# Designing an antibody Fv against BolA

The target is the DNA-binding transcriptional regulator BolA of Escherichia coli.

Target sequence: MMIRERIEEKLRAAFQPVFLEVVDESYRHNVPAGSESHFKVVLVSDRFTGERFLNRHRMIYSTLAEELSTTVHALALHTYTIKEWEGLQDTVFASPPCRGAGSIA

Starting Fv, numbered sequentially along each chain: VH: EVQLVQSGAEVKKPGASVKVSCKASGYTFTRHFIHWVRQAPGQGLEWIGYISPIEDYTTYRRKFQGRVTMTADTSTSTVYMELSSLRSEDTAVYYCARDSSLFYPDEGFAYWGQGTLVTVSS VL: DVQVTQSPSSLSASVGDRVTITCRSSQSLNFFNLFDALSWYLHKPGKAPQLLIYEASNLESGVPDRFSGSGSGTDFTLTISSLQPEDFATYYCQQYLDDPLTFGQGTKVEIK

Folding the sequences together gives this model.
Amino acid sequence: MMIRERIEEKLRAAFQPVFLEVVDESYRHNVPAGSESHFKVVLVSDRFTGERFLNRHRMIYSTLAEELSTTVHALALHTYTIKEWEGLQDTVFASPPCRGAGSIA
Amino acid sequence: EVQLVQSGAEVKKPGASVKVSCKASGYTFTRHFIHWVRQAPGQGLEWIGYISPIEDYTTYRRKFQGRVTMTADTSTSTVYMELSSLRSEDTAVYYCARDSSLFYPDEGFAYWGQGTLVTVSS
Amino acid sequence: DVQVTQSPSSLSASVGDRVTITCRSSQSLNFFNLFDALSWYLHKPGKAPQLLIYEASNLESGVPDRFSGSGSGTDFTLTISSLQPEDFATYYCQQYLDDPLTFGQGTKVEIK
Repeated sequence: MMIRERIEEKLRAAFQPVFLEVVDESYRHNVPAGSESHFKVVLVSDRFTGERFLNRHRMIYSTLAEELSTTVHALALHTYTIKEWEGLQDTVFASPPCRGAGSIA
Repeated sequence: EVQLVQSGAEVKKPGASVKVSCKASGYTFTRHFIHWVRQAPGQGLEWIGYISPIEDYTTYRRKFQGRVTMTADTSTSTVYMELSSLRSEDTAVYYCARDSSLFYPDEGFAYWGQGTLVTVSS
Repeated sequence: DVQVTQSPSSLSASVGDRVTITCRSSQSLNFFNLFDALSWYLHKPGKAPQLLIYEASNLESGVPDRFSGSGSGTDFTLTISSLQPEDFATYYCQQYLDDPLTFGQGTKVEIK
């Protein structure tokens, strides 16, 4: 099973998301081809209601602890509740820049 | 640019309530949480709680539970913190602060309001 | 609740001095071996706190590189390599791993 597919299965089971996108972005990084080490995740779930972003990241990192301990080096997480998602006009988010790049519009 | 502009200083008697506003600009108001932090004279910084403006969901530090209420008005991009049953030890400068980037789980507060002095005296 | 305790409570220093401030946490602040959830702030009377360091060691944009953060787990240090006149202030560490978010008691850096 591809690492991307495994991530997708685990996140669906843990969060019952209304929307989930898991994209292998390893090609954007200086890593060997086929590494499956850098992923973008967009996850929309009411499991995040009332949770500040560190807590949402903790929930995802805990779910993917095995993958993070072996092959996955980085997760670019875009987490939303249903209300947060419905309030957006954007359909795509880029992987995060380095800290200190400024505010998100 | 991101700005948080707070309401002006307040003088209150013990037992009263105070409502401090924090008007946000320069970012999408509903995509970030607002925290409140206070500093009493001669004391350190003390976290009070946070609000999710779009969920209208709040979390308060236990010592403030039952006396603090945070609300958000998305039409004006403004958060309010109301503290009731005021005591002299509630005299402090109250700050609002925005949480960090959606992309990183760093909760460092890079953006703060200018502070609101609330004085509780007989 | 996670407690963070600073040392010293105050210190006197001259312009040009190297200053170190420690922060100890009652629990590990390590987040999945990716970073430590600790920030450092500078605070002057009449002004809002200013973020200096996030994730224990990352310098916030616009902060001079004489400021640095180090440590991991439960023990952290803020260092000012050469104290400048504008650095006389009170410094706070803050953990953000768990609710409630908690600040250290502060360290006042005064002119000798």

All structures here are computed, so every effect on binding is a prediction, not a measurement.

## Mutant 1

Problem. VH Arg31 rests against target Leu88. What does VH R31H do?

Solution. Predicted binding is unchanged, and the starting design remains the current lead. Histidine still meets target Leu88, which suggests that this nonpolar contact needs neither arginine's length nor its charge.

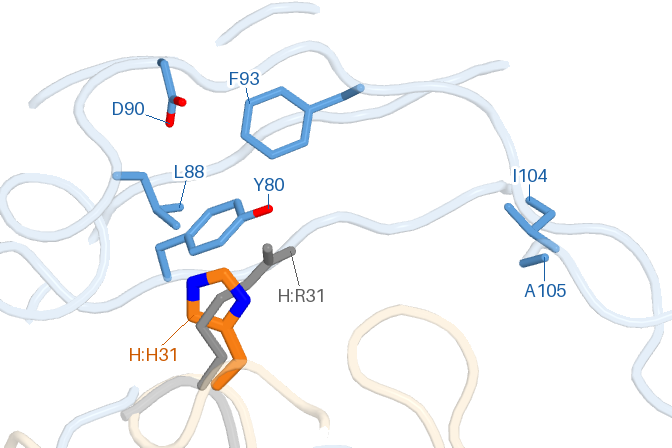
VH R31H near target Tyr80, Leu88 and Phe93, with the old side chain gray, the new one orange and target residues blue. The close-ups each come from a single predicted structure, whose polar contacts are dashed; the text goes by what most predictions agree on, which may be fewer bonds.

## Mutant 2

Problem. VH Glu55 hydrogen-bonds to target Thr81 and touches Lys83, but lies near the target's acidic Asp46 and Glu84. How does VH E55D fare?

Solution. Predicted binding stays about the same. The Fv shifts, and the shorter aspartate only grazes target Thr49, Gly50 and Lys83. Relief from repulsion may offset the lost hydrogen bond.

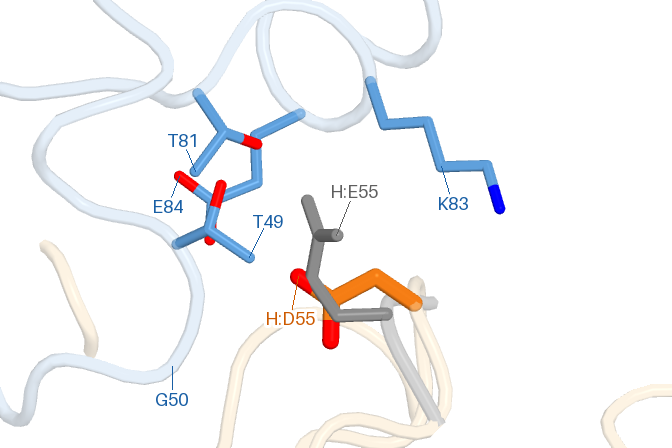
VH E55D with target Thr49, Thr81, Lys83 and Glu84.

## Mutant 3

Problem. In CDR-L3, the VL Leu97 backbone hydrogen-bonds to target Arg52 and Arg58, while VL Asp98 forms a salt bridge with the latter. What follows from VL L97D + D98L?

Solution. The swap leaves predicted binding unchanged. The Fv repositions, and VL Asp97 keeps the backbone bonds while taking over the salt bridge. Target Arg58 apparently accepts an acid from either position.

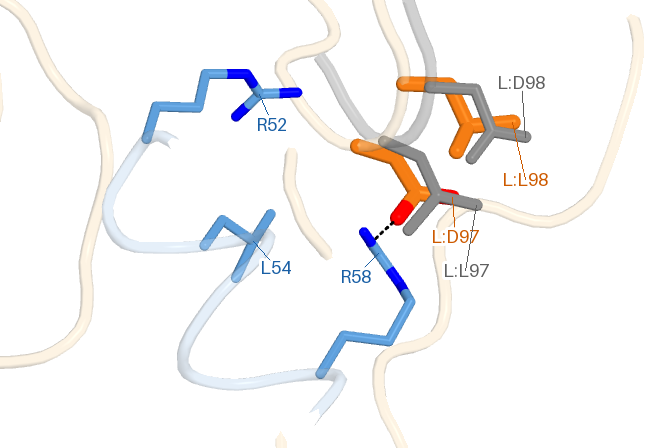
VL L97D + D98L with target Arg52, Leu54 and Arg58.

## Mutant 4

Problem. VH Tyr104, in CDR-H3, just brushes target His57. What is the effect of VH Y104V?

Solution. This mutant is expected to bind much like the current lead. Valine makes the same faint contact, so the aromatic ring probably contributes little.

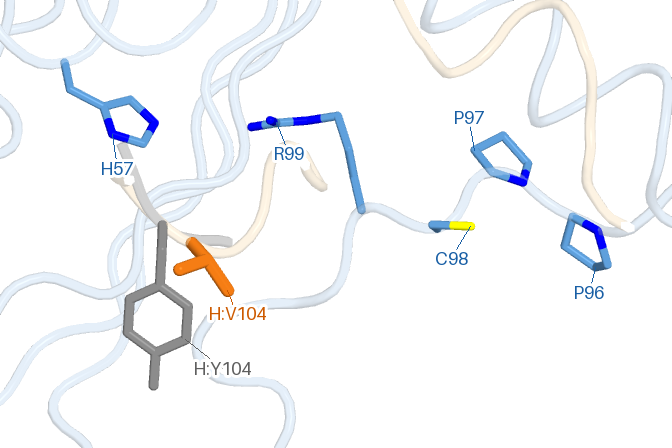
VH Y104V with target His57, Pro97 and Arg99.

## Mutant 5

Problem. VH Y104L puts a longer aliphatic side chain in place of that tyrosine beside target His57. Does predicted binding move?

Solution. It does not move appreciably. Leucine skims target Phe53, and neighboring contacts are traded: VH Phe103 gains target Leu88 and Pro97, while VH Leu102 leaves target Phe53. The loop seems to adjust without net benefit.

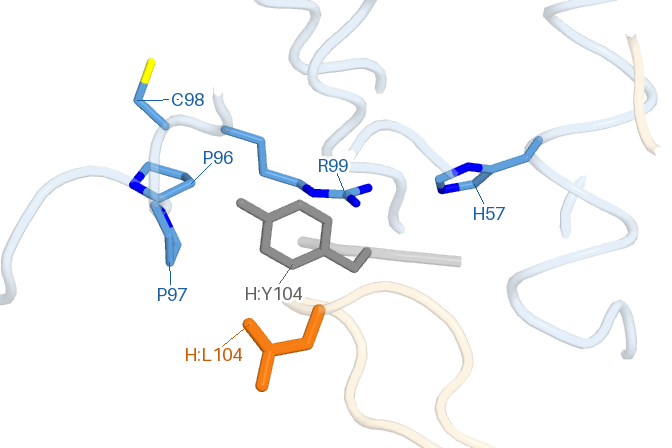
VH Y104L with target His57, Pro97 and Arg99.

## Mutant 6

Problem. VL Leu34, in CDR-L1, leans on Tyr61 in a target helix. How does VL L34I compare?

Solution. Predicted binding is similar. Isoleucine holds on to target Tyr61, although VL Phe31 loses touch with it. Either branching pattern appears to give the ring enough nonpolar surface.

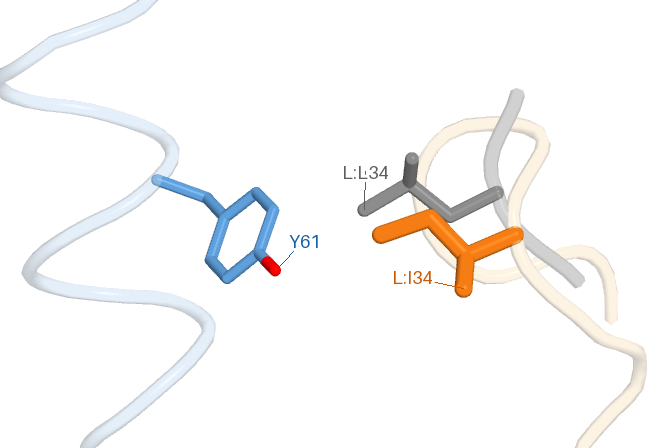
VL L34I with target Tyr61.

## Mutant 7

Problem. VH Phe33 lies against target Glu51 and Arg52, and VL Phe32 against target Arg58, Tyr61 and Ser62. What happens with VH F33N + VL F32Y?

Solution. Predicted binding is weaker. VH Asn33 meets target Phe53 instead, VL Tyr32 loses target Ser62, and VH Tyr50 gives up its hydrogen bond to the target's Gly50 backbone. Replacing a broad ring with a small amide may loosen the fit on this target loop, but neither substitution is tested alone.

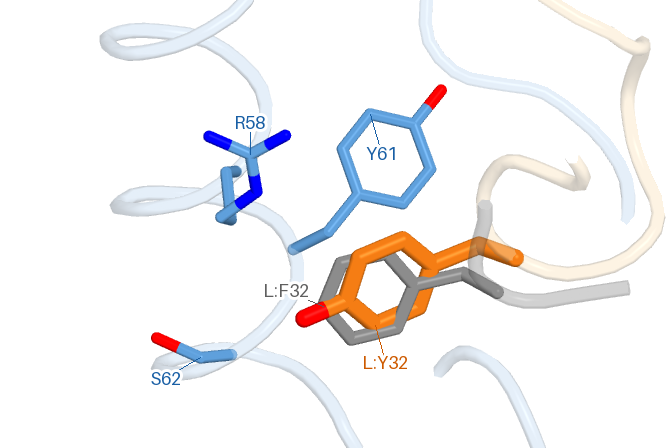
VL F32Y with target Arg58, Tyr61 and Ser62.

## Mutant 8

Problem. VH Ser100 scarcely reaches target Phe53, and VL Leu97 bonds to target Arg52 and Arg58 through its backbone. What does VH S100R + VL L97D yield?

Solution. It is expected to be a stronger binder and becomes the current lead. In a shifted arrangement, VL Asp97 keeps the backbone bond to target Arg58 and replaces VL Asp98 in the salt bridge. VH Arg100 finds no lasting partner, but VH Glu107 gains a hydrogen bond to the target's Phe53 backbone. The benefit may come from this reseating, and cannot be assigned to either substitution.

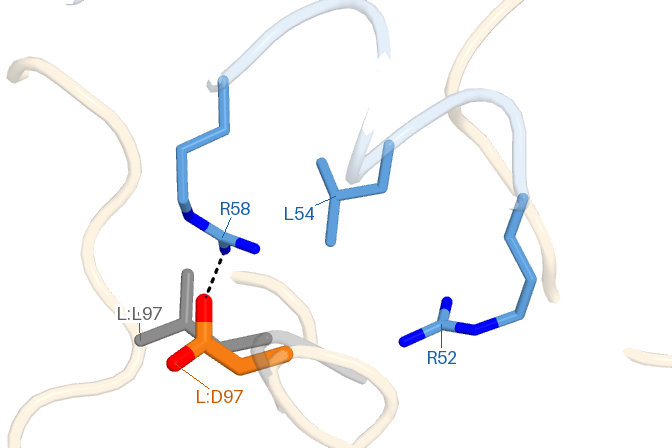
VL L97D with target Arg52, Leu54 and Arg58.

## Mutant 9

Problem. VL Asp97 now holds target Arg58 by a salt bridge and a backbone hydrogen bond. What does VL D97W do?

Solution. Predicted binding holds level. Tryptophan retains the backbone bond and lies against the arginine. Aromatic rings suit guanidinium groups, so this contact may compensate for the lost charge pair.

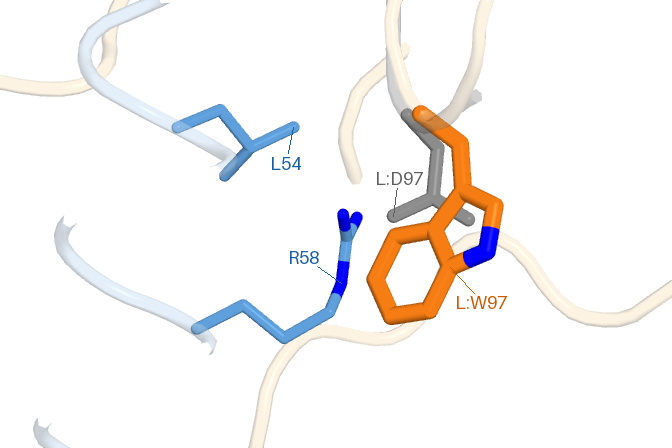
VL D97W with target Leu54 and Arg58.

## Mutant 10

Problem. In the current lead, VH Glu55 touches target Thr49 and Lys83 and hydrogen-bonds to target Thr81, near Glu84. How does VH E55D fare in this background?

Solution. Again, predicted binding is unchanged. Aspartate keeps only target Thr49, plausibly shedding favorable contacts and unfavorable repulsion together.

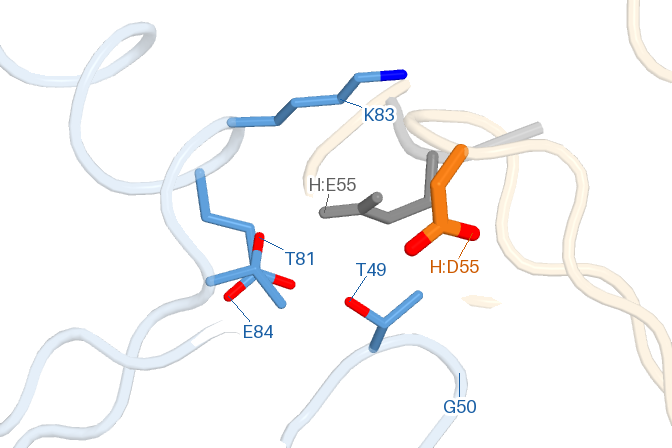
VH E55D with target Thr49, Thr81, Lys83 and Glu84.

## Mutant 11

Problem. VH Tyr50 hydrogen-bonds to the target's Gly50 backbone and touches its Arg52, while VH Phe103 meets target Phe53 and Tyr80. What comes of VH Y50Q + F103Y?

Solution. The mutant is expected to be a comparable binder. VH Gln50 keeps target Arg52 but loses the hydrogen bond. VH Tyr103 moves to target His78, Ile104 and Ala105, and hydrogen-bonds with target His57 and Ser103. Gains and losses may cancel.

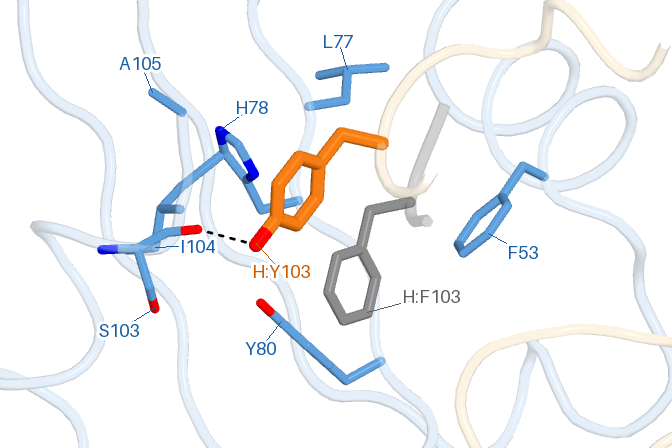
VH F103Y with target Phe53, His78, Tyr80 and Ser103.

## Mutant 12

Problem. VH Arg31 contacts target Leu88, and VL Asp98 now only grazes target Arg52. What is the result of VH R31H + VL D98L?

Solution. There is no clear change in predicted binding. Histidine preserves the contact with target Leu88, and leucine sits at the fringe of target Arg52 and Arg58. With VL Asp97 supplying the salt bridge, VL Asp98 looks dispensable.

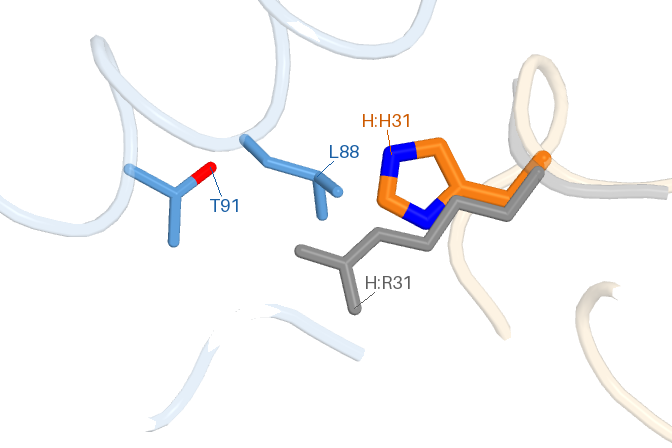
VH R31H with target Leu88 and Thr91.

## Mutant 13

Problem. VH Asp99 makes slight contact with target Phe53, and VL Asp97 pairs with target Arg58. How does VH D99I + VL D97E compare?

Solution. Predicted binding is about equal. Isoleucine settles against target Phe53, and glutamate preserves both the salt bridge and the backbone bond. VH Arg31 also approaches target Arg56, a repulsion that could offset the added nonpolar contact.

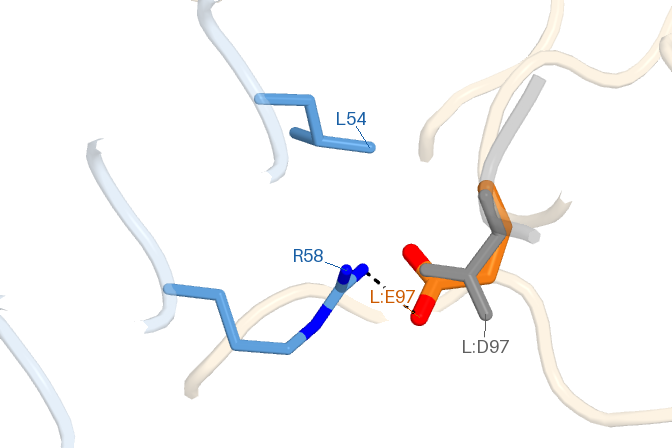
VL D97E with target Leu54 and Arg58.

## Mutant 14

Problem. VH Arg31 rests on target Leu88, while VH Tyr104 lightly meets target Phe53 and His78. What does VH R31H + Y104E give?

Solution. Predicted binding is improved, making this the current lead. VH His31 keeps target Leu88, and VH Glu104 only skirts target Phe53, His57, Leu77 and Ser103. Nearby, VH Phe103 gains target Glu84 and VH Glu107 settles on target Phe53. The effect may be indirect, through the seating of CDR-H3, and the credit belongs to the pair.

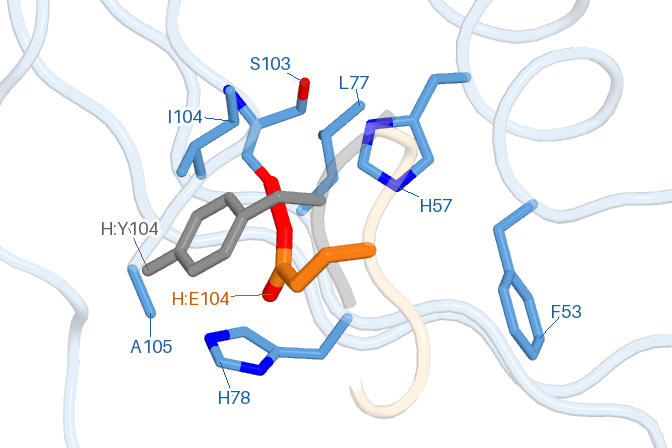
VH Y104E with target Phe53, His57, Leu77 and Ser103.

## Mutant 15

Problem. VL Asp98 remains in marginal contact with target Arg52. What does VL D98L do by itself?

Solution. Predicted binding is unaffected. Leucine hardly engages target Arg52 or Arg58, supporting the idea that this side chain matters little once VL Asp97 is present.

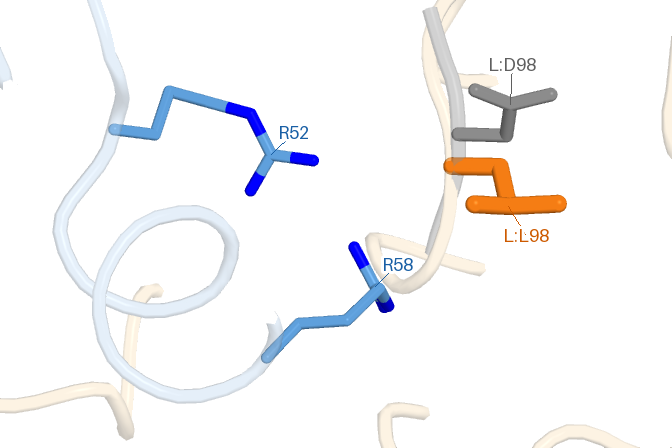
VL D98L with target Arg52 and Arg58.

## Mutant 16

Problem. VH Glu104 sits loosely beside target Phe53, His57, Leu77 and Ser103. What happens when VH E104Y restores tyrosine?

Solution. Predicted binding is essentially unchanged, so the current lead keeps glutamate. Tyrosine reaches target Arg99, while VH Glu107 stops resting on target Phe53 and Leu54. VH Glu104 alone therefore does not clearly explain mutant 14, where small effects may have added up.

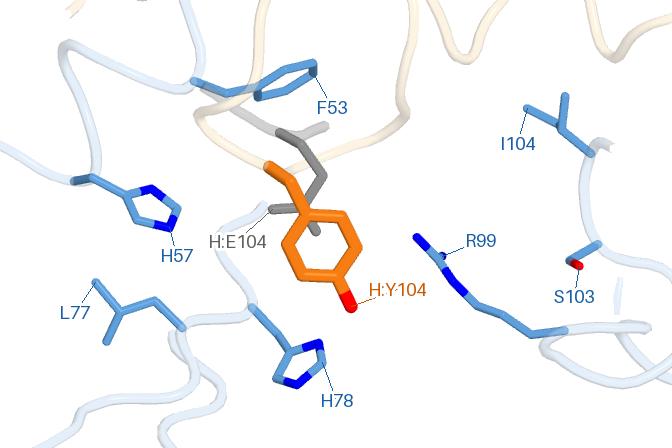
VH E104Y with target Phe53, His57 and Arg99.

## Mutant 17

Problem. VL Glu60, in CDR-L2, has no persistent contact with the target. What is the effect of VL E60A?

Solution. Predicted binding is stronger, and this mutant becomes the current lead. Alanine has no stable target partner either, but the Fv shifts. VH Arg100 and Leu102 take over target Phe53 from VH Phe103, VH Phe33 gains target Gly50, and VH Pro105 leaves target Leu54 and His57. Removing the charge may let CDR-H3 settle differently, though direct contacts do not explain the gain.

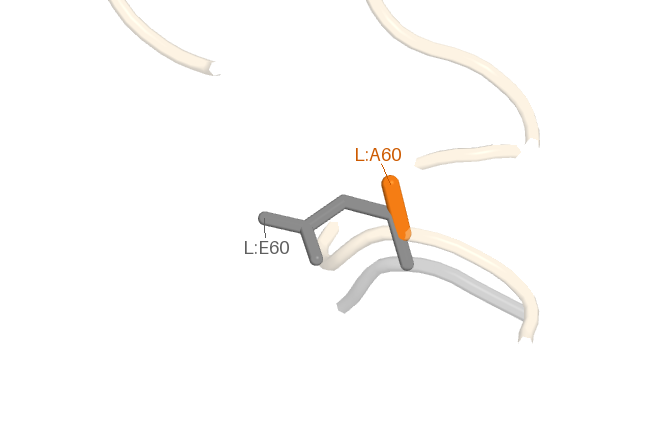
VL E60A, with no target residue near enough to draw.

## Mutant 18

Problem. VL Phe31 covers the target's helical Leu54, His57, Arg58 and Tyr61. How does VL F31W fare?

Solution. It is expected to bind about as well. Tryptophan covers the same residues, so the patch seems to accept a larger ring without rewarding it.

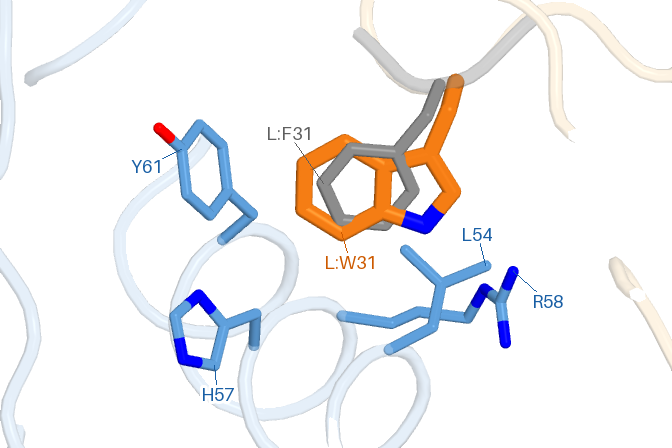
VL F31W with target Leu54, His57, Arg58 and Tyr61.

## Mutant 19

Problem. VH Phe33 lies along target Gly50, Glu51 and Arg52, and VH Arg100 against target Phe53. What follows from VH F33Y + R100S?

Solution. Predicted binding is reduced. VH Tyr33 keeps the ring contacts and adds hydrogen bonds to the target's Glu51 backbone and Arg56, yet VH Ser100 and Leu102 are both out of contact with target Phe53. Uncovering that ring is a plausible cause, although burying the new hydroxyl could also carry a cost.

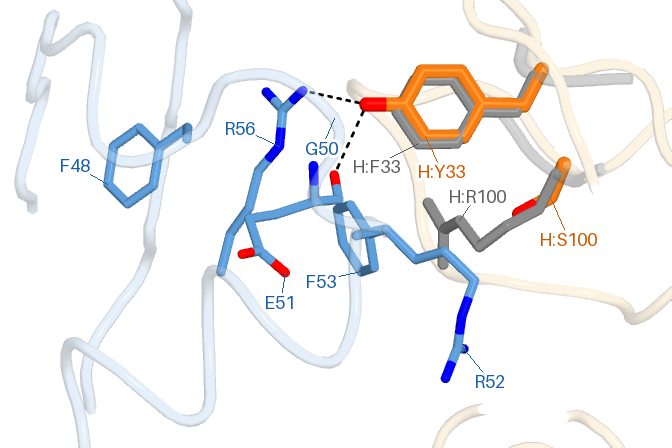
VH F33Y + R100S with target Glu51, Arg52, Phe53 and Arg56.

## What BolA wants from a binder

The best design is mutant 17, carrying VH R31H + S100R + Y104E and VL E60A + L97D. Its predicted binding is far stronger than that of the starting Fv, and its interface is modeled with confidence.

Final sequence: VH: EVQLVQSGAEVKKPGASVKVSCKASGYTFTHHFIHWVRQAPGQGLEWIGYISPIEDYTTYRRKFQGRVTMTADTSTSTVYMELSSLRSEDTAVYYCARDRSLFEPDEGFAYWGQGTLVTVSS VL: DVQVTQSPSSLSASVGDRVTITCRSSQSLNFFNLFDALSWYLHKPGKAPQLLIYEASNLASGVPDRFSGSGSGTDFTLTISSLQPEDFATYYCQQYDDDPLTFGQGTKVEIK

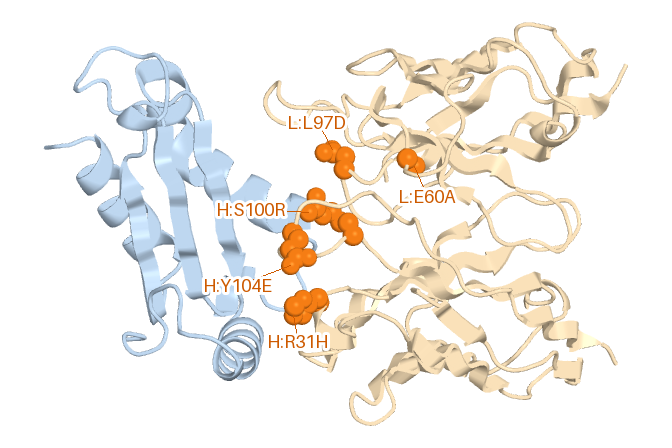
The final complex, with the target pale blue, the binder pale orange and side chains that differ from the start as orange spheres.

The predictions favor aromatic cover for the target loop from Thr49 to Arg52, supplied by VH Phe33, Tyr50 and Tyr57, and long side chains against target Phe53, supplied by VH Arg100 and Leu102. Alongside, VH Ile54, Glu55 and Phe103 meet the target stretch from Tyr80 to Glu84. The target's helical face from Leu54 to Tyr61 takes nonpolar residues at VL 31, 32, 34 and 35, with no gain from a larger ring at VL 31.

The target's arginines suit acids in CDR-L3: VL Asp99 pairs with target Arg52 and VL Asp97 with target Arg58, although glutamate or tryptophan also serves at VL 97. Away from the interface, the predictions favor alanine over glutamate at VL 60. VH His31 and Glu104 are favored together, though each position tolerates other residues.

The combinations to avoid are VH F33N + VL F32Y and VH F33Y + R100S. Both replace VH Phe33, and although neither isolates it, the cautious reading is to keep that phenylalanine and to avoid trading the cover on target Phe53 for extra hydrogen bonds.